Antibody Fv variants against UniProt Q10081

The target was the protein with UniProt accession Q10081: MSNLEFVYKYFNSLDVKELYDIYLLRTNVFVVEQKCAYPEVDEIDLKCGHLMLRNANGKLVAYARLIPEQQQTVRIGRVVVDPDERKNGYGRKLMLQALETSKQEFSSSKTFVLSSQEYAQPLYRSVGFKKCSDAYLEDGIPHVEMRLEL

The starting Fv, with heavy (HC) and light (LC) chains each numbered sequentially, was: VH: EVQLLESGGGLVQPGGSLRLSCAASGFTFSSYAMSWVRQAPGKGLEWVSLISGSGDSTYYADSVKGRFTISRDNSKNTLYLQMNSLRAEDTAVYYCARTEDTGYVFYHMDVWGQGTTVTVSS VL: QAVLTQPASLSASPGASASLTCTLRSGINVGTHHIYWYQQKPGSPPQYLLRYKSDSDKQQGSGVPSRFSGSKDASANAGILLISGLQSEDEADYYCMIWYNYAWVFGGGTKLTVL

Predicted complex (target, then binder):
């Protein structure tokens, strides 16, 4: 057993070190690595759940945010795996846990959505998401909407 | 003071129908999800159904799906349970219970009524 | 196979502690679930005691004494209600509850006798 630990907290329950770790991981991947010149930190962070995967050393190796939306829907966003921790299956583990956590923490919601870059679609299909839109630009990068209904 | 008062229980034959009501007072009814929970004589608790604060979402235990319908009238602060095709195993005290509805999550049932008794017997 | 299993009865002495278990069915991970606990005395509706998911995500019911607490035993896949400093008024039926498959599910209940 690799001693992986999932930690889920709504924004108001995050401590400052957790918030630091989340923003470090997100900015290193989305801003620095992917060169997306848009405001990475936004007001949605204040009103959503934050799902963290930590390894045995306490390093934050994967993250997603769980955003309650209208019509009994949860949006899973900012899905990210630390670049040095890729190829360990953490993306799939994270997505499965995001669905299970959403069922417990947003119990009124049966629909799950996300906006996927093309390269990530196989991951989301592997946990049951289906493409439900044509491609569109999000901050200049092609995305598709994907949906899972339970 | 927060209060829930069930009514509409009684004796009914198998295959019959009955409608339970739960009158709510002392709180903003539409801000809370509501559940029905039943307890057969000498037995444990069984959750029956839940309806969201707005009424847009309903949930049922497998044992009652297709036979029972939960509804609410937020203008009258009243919760309902329509019970059709009643069976002997539906005999129980039926409680209504209030659940905080944050719009996203249902938590514990924090306020319970005193219950109304339904007896299904020939 | 029941979703939640509780022992039917438990006895303990006044002043002692009682540990009430709520075991989840194989295939349901206790670590992901909030475990809710209710007390019911004869002739009365149930009363909410507390909820436990983790030490950082738990909630005590209003007016519920701190001698009631929740925990989990991951190796047994079980939620635990601990009642310390038992008093005669703690004699009651105790139910665990989880949200599972878009439904509330209760355990069968444990009758606690304080001898």
């Amino acid at each position: 057993m690799s001693n992986l630990e999932f930690v889920y907290k709504y924004f108001n329950s995050l401590d400052v070190k957790e918030l630091y770790d989340i923003y470090l991981l997100r900015t290193n991947v989305f801003v620095v690595e992917q060169k997306c010149a848009y405001p990475e930190v936004d007001e949605i962070d204040l009103k959503c759940g934050h799902l963290m995967l930590r390894n045995a050393n306490g390093k934050l190796v994967a993250y997603a945010r769980l955003i309650p939306e209208q019509q009994q829907t949860v949006r899973i966003g900012r899905v990210v795996v630390d670049p040095d921790e890729r190829k360990n299956g953490y993306g799939r583990k994270l997505m499965l846990q995001a669905l299970e956590t959403s069922k417990q923490e947003f119990s009124s919601s049966k629909t799950f959505v996300l906006s996927s870059q093309e390269y990530a679609q196989p991951l989301y299909r592997s946990v049951g998401f289906k493409k439900c839109s044509d491609a569109y630009l999000e901050d200049g990068i092609p995305h598709v909407e994907m949906r899972l209904e339970l | 003071e927060v209060q829930l008062l069930e009514s509409g229980g009684g004796l009914v034959q198998p295959g019959g129908s009955l409608r339970l009501s739960c009158a709510a007072s002392g709180f903003t009814f539409s801000s809370y999800a509501m559940s029905w929970v039943r307890q057969a004589p000498g037995k444990g608790l069984e959750w029956v159904s839940l309806i969201s604060g707005s009424g847009d979402s309903t949930y049922y235990a497998d044992s009652v799906k297709g036979r029972f319908t939960i509804s609410r009238d937020n203008s009258k602060n009243t919760l309902y349970l329509q019970m059709n095709s009643l069976r002997a195993e539906d005999t129980a005290v039926y409680y209504c219970a209030r659940t905080e509805d944050t719009g996203y999550v249902f938590y514990h049932m924090d306020v319970w009524g005193q219950g109304t008794t339904v007896t299904v017997s020939s | 196979q029941a979703v939640l299993t509780q022992p039917a009865s438990l006895s303990a002495s006044p002043g002692a502690s009682a540990s009430l278990t709520c075991t989840l069915r194989s295939g349901i991970n206790v670590g992901t679930h909030h475990i809710y606990w209710y007390q019911q005395k004869p002739g009365s509706p149930p009363q909410y005691l507390l909820r436990y998911k983790s030490d950082s995500d738990k909630q005590q019911g209003s007016g519920v004494p701190s001698r009631f607490s929740g925990s989990k035993d991951a190796s047994a896949n079980a939620g635990i209600l601990l009642i310390s400093g038992l008093q005669s008024e703690d004699e009651a039926d105790y139910y665990c509850m989880i949200w599972y498959n878009y439904a509330w599910v209760f355990g069968g209940g444990t009758k606690l006798t304080v001898l």

All structures and binding outcomes below were predicted from modeled interfaces, and none was measured.

The first candidate carried HC Y59Q, and its predicted affinity was classed as compromised. In CDR-H2, HC Tyr59 had packed against target Lys110 and hydrogen-bonded to the backbone of target Ser108. Glutamine gave no reliable model of the complex, possibly because it lacks a flat ring to lay against the lysine side chain.

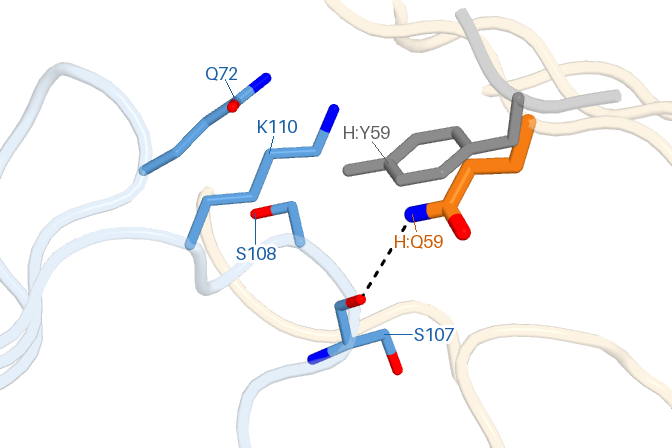
HC Y59Q near target Gln72, Ser107, Ser108 and Lys110, with the old side chain in gray, the new one in orange and target residues in blue. Here and below, any dashes link polar atoms that lie close in one sampled model; the discussion ignores those that don't recur across predictions.

HC F106V was annotated as lowering predicted affinity. In CDR-H3, HC Phe106 had rested against target Ser108 while its backbone hydrogen-bonded to target Ser107. The valine variant could not be placed with confidence, suggesting that a short, branched side chain filled this space poorly.

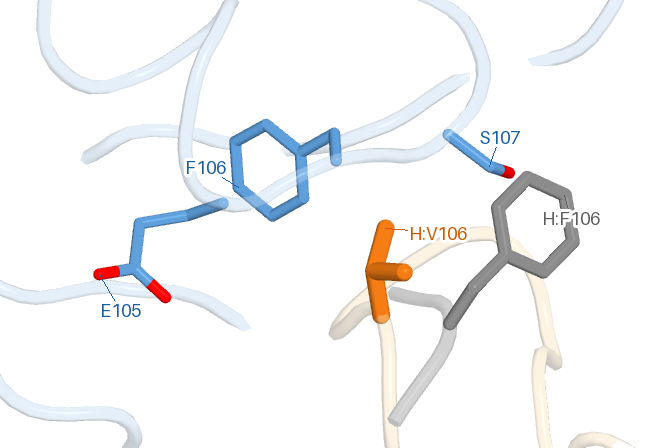
HC F106V near target Glu105, Phe106 and Ser107, with the parent superposed on the new pose.

With HC F106W, the Fv was predicted to bind more loosely. Tryptophan preserved the aromatic character beside target Ser107 and Ser108, yet the binding mode was uncertain. Its fused rings may have been too bulky for the site.

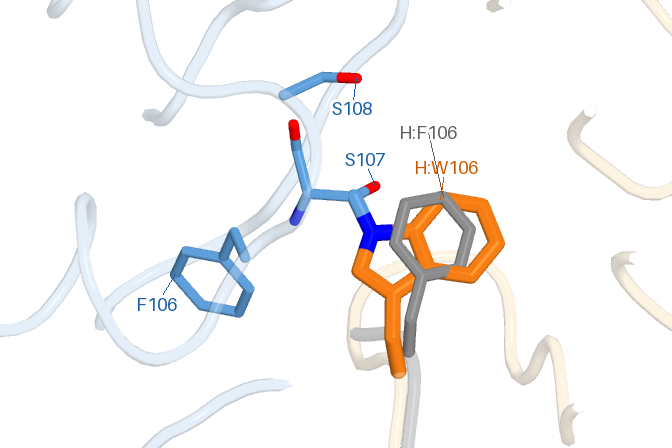
HC F106W near target Phe106, Ser107 and Ser108, with the parent superposed on the new pose.

HC F106Y was flagged for a rise in predicted affinity. Tyrosine, which adds only a hydroxyl to phenylalanine, kept the backbone hydrogen bond to target Ser107 and the packing against target Ser108, so local contacts did not explain the gain. Elsewhere, LC Thr32 acquired a hydrogen bond to target Gln97, which may have contributed. This candidate replaced the starting Fv as the parent sequence.

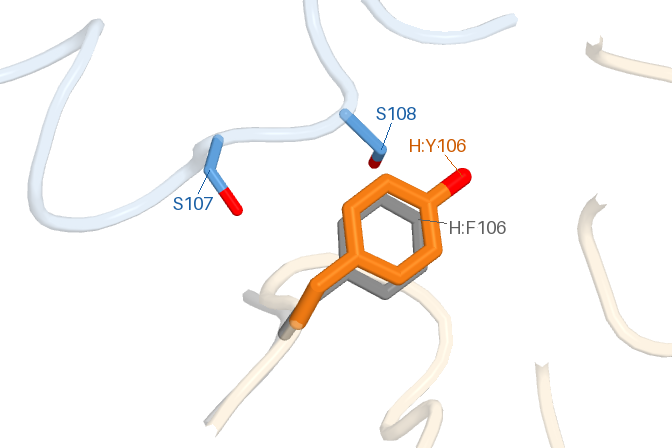
HC F106Y beside target Ser107 and Ser108.

For LC W99M, predicted affinity was classed as severely compromised. LC Trp99 in CDR-L3 had packed against target Ser107 and hydrogen-bonded to that residue's backbone, while its own backbone bonded to target Gln104. No dependable complex emerged with methionine, plausibly because it offers neither the broad face nor the hydrogen-bond donor of the indole ring.

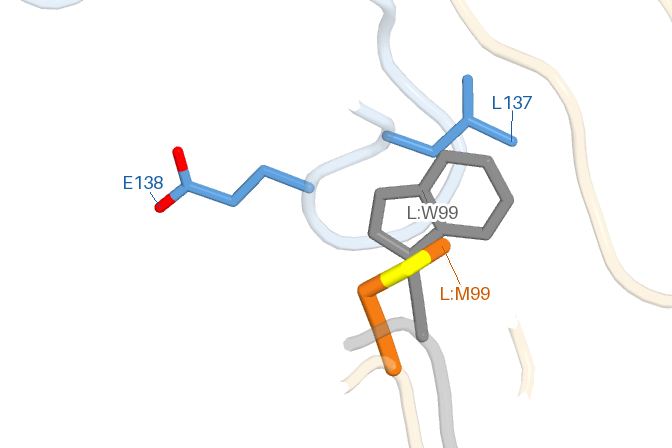
LC W99M near target Leu137 and Glu138, with the parent superposed on the new pose.

LC T32E was annotated as strongly affinity-lowering in the model. LC Thr32 in CDR-L1 had hydrogen-bonded to target Gln97 and lain against target Glu100. The variant had no well-defined binding mode, and a likely reason was repulsion between the new carboxylate and that target glutamate.

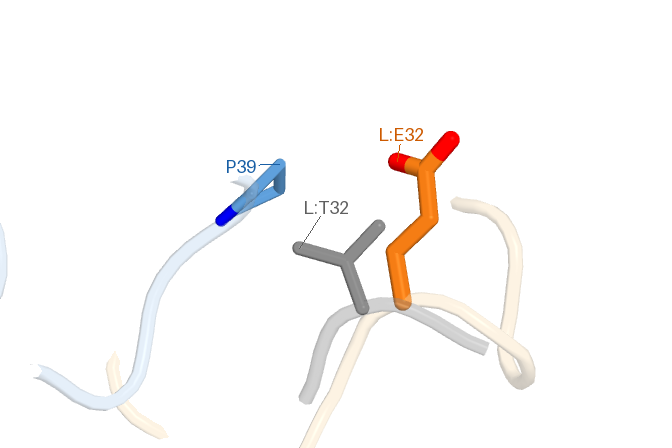
LC T32E near target Pro39, with the parent superposed on the new pose.

Once HC Y59K was introduced, the Fv was expected to bind far more loosely. In the parent sequence, HC Tyr59 packed against target Lys110, whereas the variant could not be positioned reliably. Like glutamine, lysine removed the ring, and it may also have set two positive charges side by side.

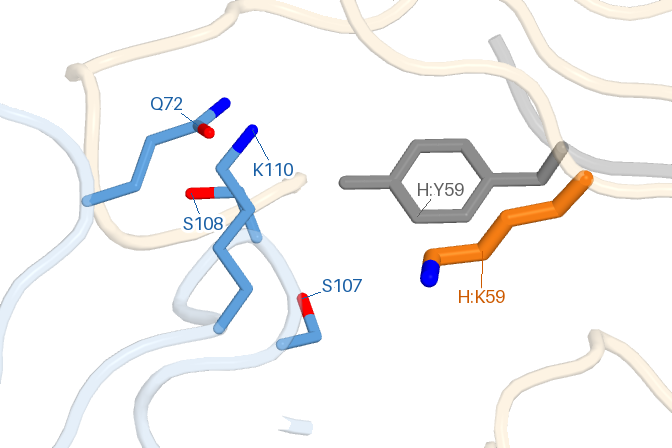
HC Y59K near target Gln72, Ser107, Ser108 and Lys110.

HC V105K was flagged for higher predicted affinity. HC Val105 in CDR-H3 had only grazed the target stretch from Glu105 to Ser108. The longer, positively charged lysine packed against target Glu105 and formed a salt bridge with it, which probably accounted for the gain. The mutation was carried into the parent sequence.

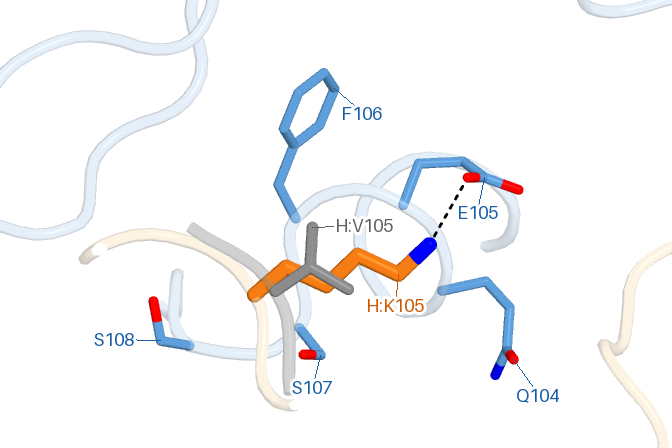
HC V105K beside target Gln104, Glu105, Phe106, Ser107 and Ser108.

For LC H33F combined with LC Y102Q, predicted affinity was classed as compromised. In CDR-L1, LC Phe33 retained the histidine's packing against target Gln104 but, having no polar side-chain atoms, lost its hydrogen bond. In CDR-L3, LC Tyr102 had contacted target Ser109, Lys110 and Leu150 and bonded to the Ser109 backbone. Glutamine instead bonded to target Gln72 and touched target Ser108. HC contacts also shifted, including loss of the bond from HC Ser57 to target Gln72. This candidate did not separate the effects of the two mutations.

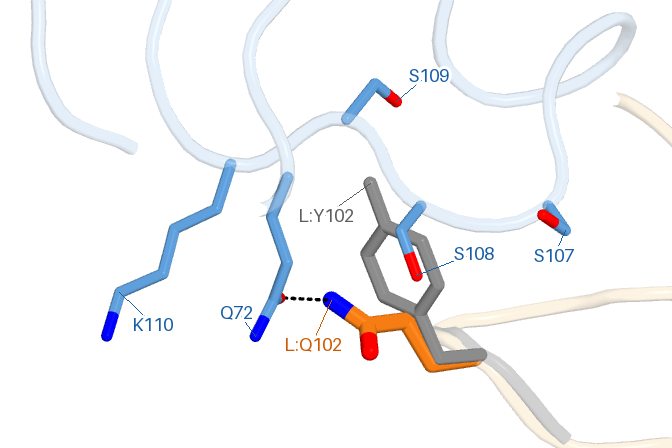
LC Y102Q near target Gln72 and Ser107 to Lys110, with the parent superposed on the new pose.

The pair HC K105F and LC T32H was annotated as sharply lowering predicted affinity, and it yielded no trustworthy complex. Phenylalanine could not maintain the salt bridge from HC Lys105 to target Glu105, and histidine may have fitted poorly where LC Thr32 had met target Gln97 and Glu100. Either or both could have been responsible.

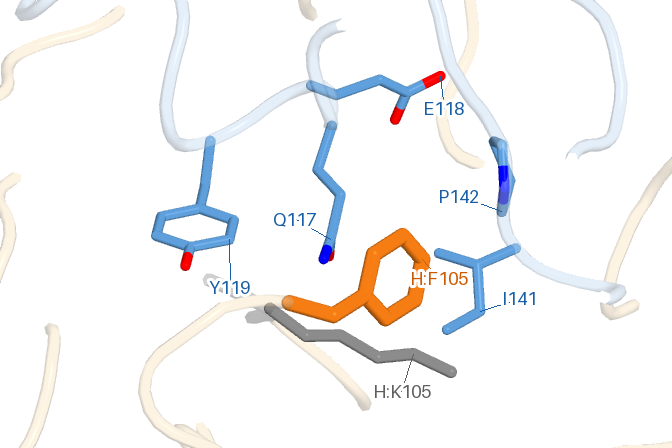
HC K105F near target Gln117, Glu118, Tyr119, Ile141 and Pro142, with the parent superposed on the new pose.

With LC H33Y and LC H34R together, the Fv was predicted to bind more tightly. LC Tyr33 exchanged the histidine's contacts with target Gln104 for packing and a hydrogen bond at target Glu100. At neighboring LC position 34, arginine replaced a hydrogen bond and packing at target Glu105 with a salt bridge. HC Tyr59 gained packing against target Ser108, while HC Gly103 and Tyr104 lost backbone hydrogen bonds to it. A better match to the acidic target helix appeared to outweigh those losses, although neither mutation could be credited alone. Both entered the parent sequence.

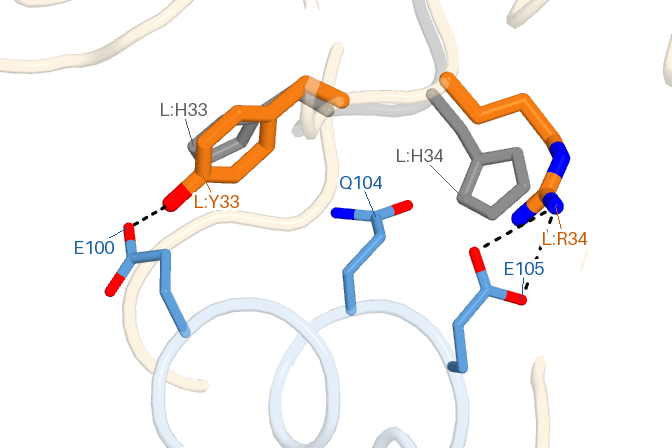
LC H33Y and LC H34R beside target Glu100, Gln104 and Glu105.

LC Y102Q alone was flagged as leaving predicted affinity about level. LC Tyr102 had packed against target Lys103, Ser107, Ser109, Lys110 and Leu150 and bonded to the Ser109 backbone, whereas glutamine kept only the Leu150 contact. LC Trp99 also lost its hydrogen bonds. Restored backbone bonds from HC Tyr104 to target Ser108, and packing of LC Tyr33 against target Gln104, may have compensated. The parent sequence kept the tyrosine.

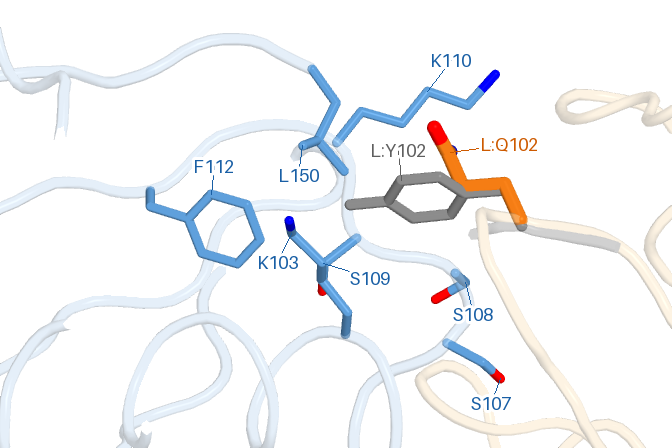
LC Y102Q near target Lys103, Ser107, Ser109, Lys110 and Leu150.

For LC Y102G, predicted affinity was classed as greatly compromised. Glycine made no persistent contact with the target, and LC Tyr33 and HC Tyr106 lost their packing against target Glu100 and Ser107, respectively. HC Tyr104 again regained its bonds to target Ser108, apparently without making up the difference. Together with the glutamine result, this suggested that the position needed a side chain long enough to reach the target, though not necessarily a ring.

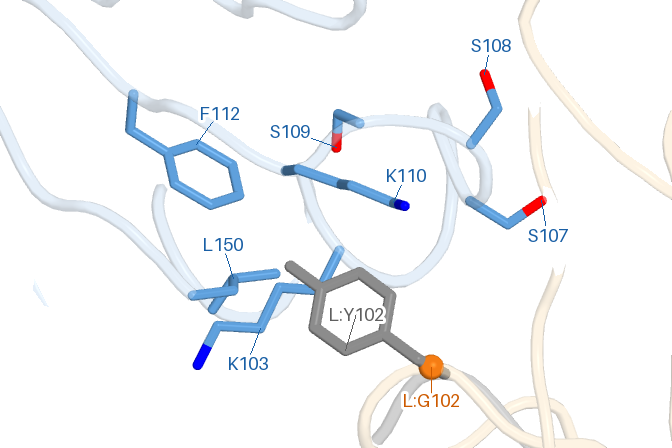
LC Y102G near target Lys103, Ser107, Ser109, Lys110 and Leu150.

HC S57N with LC K53W was annotated as affinity-lowering in the model. HC Asn57 in CDR-H2 preserved the serine's hydrogen bond to target Gln72. LC Trp53 in CDR-L2 traded the lysine's salt bridge with target Glu105 for packing against target Tyr8 and Glu105. Among other shifts, HC Tyr106 lost its backbone bond to target Ser107. The missing charge pair was a plausible cause, but neither mutation was examined alone.

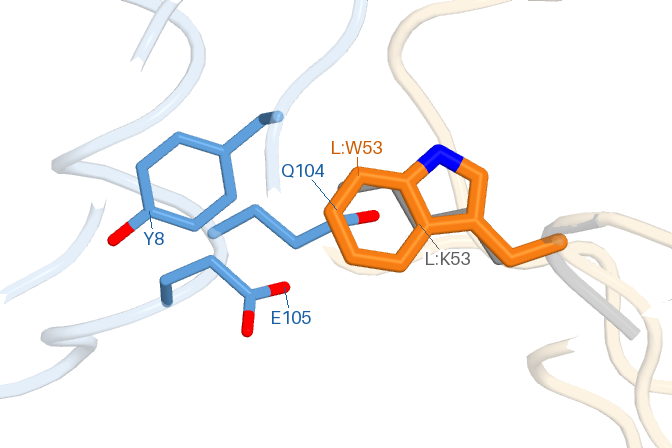
LC K53W near target Tyr8, Gln104 and Glu105.

The best design carried HC V105K, HC F106Y, LC H33Y and LC H34R. It had a confidently modeled interface and was predicted to bind far better than the starting Fv. Its sequence was: VH: EVQLLESGGGLVQPGGSLRLSCAASGFTFSSYAMSWVRQAPGKGLEWVSLISGSGDSTYYADSVKGRFTISRDNSKNTLYLQMNSLRAEDTAVYYCARTEDTGYKYYHMDVWGQGTTVTVSS VL: QAVLTQPASLSASPGASASLTCTLRSGINVGTYRIYWYQQKPGSPPQYLLRYKSDSDKQQGSGVPSRFSGSKDASANAGILLISGLQSEDEADYYCMIWYNYAWVFGGGTKLTVL

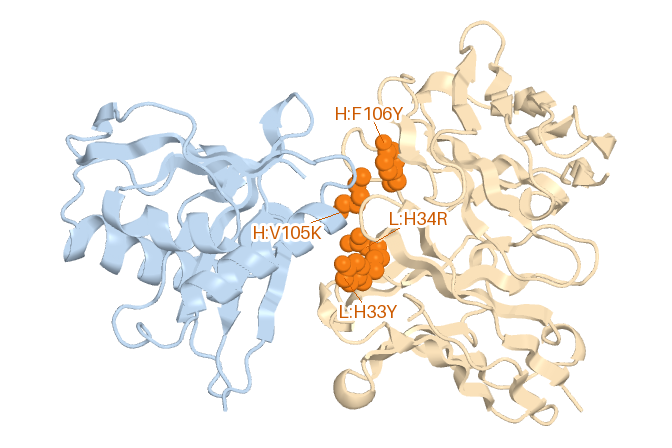
The final complex, with the target in pale blue, the Fv in pale orange and side chains that differ from the start as orange spheres.

Overall, the predictions favored positive charge and hydrogen-bond donors opposite the target's acidic helix. HC Lys105, LC Arg34 and LC Lys53 all paired with target Glu105, LC Tyr33 engaged target Glu100, and the small, polar LC Thr32 bonded to target Gln97. The evidence for LC positions 33, 34 and 53 came only from paired mutations. Along the target loop from Phe106 to Lys110, the models favored aromatic side chains, namely tyrosine at HC 59 and 106 and tryptophan at LC 99, while LC 102 accepted tyrosine or glutamine. They disfavored an acidic residue at LC 32, glycine at LC 102, valine or tryptophan at HC 106, loss of the ring at HC 59 or LC 99, and combinations that removed a positive charge beside target Glu105.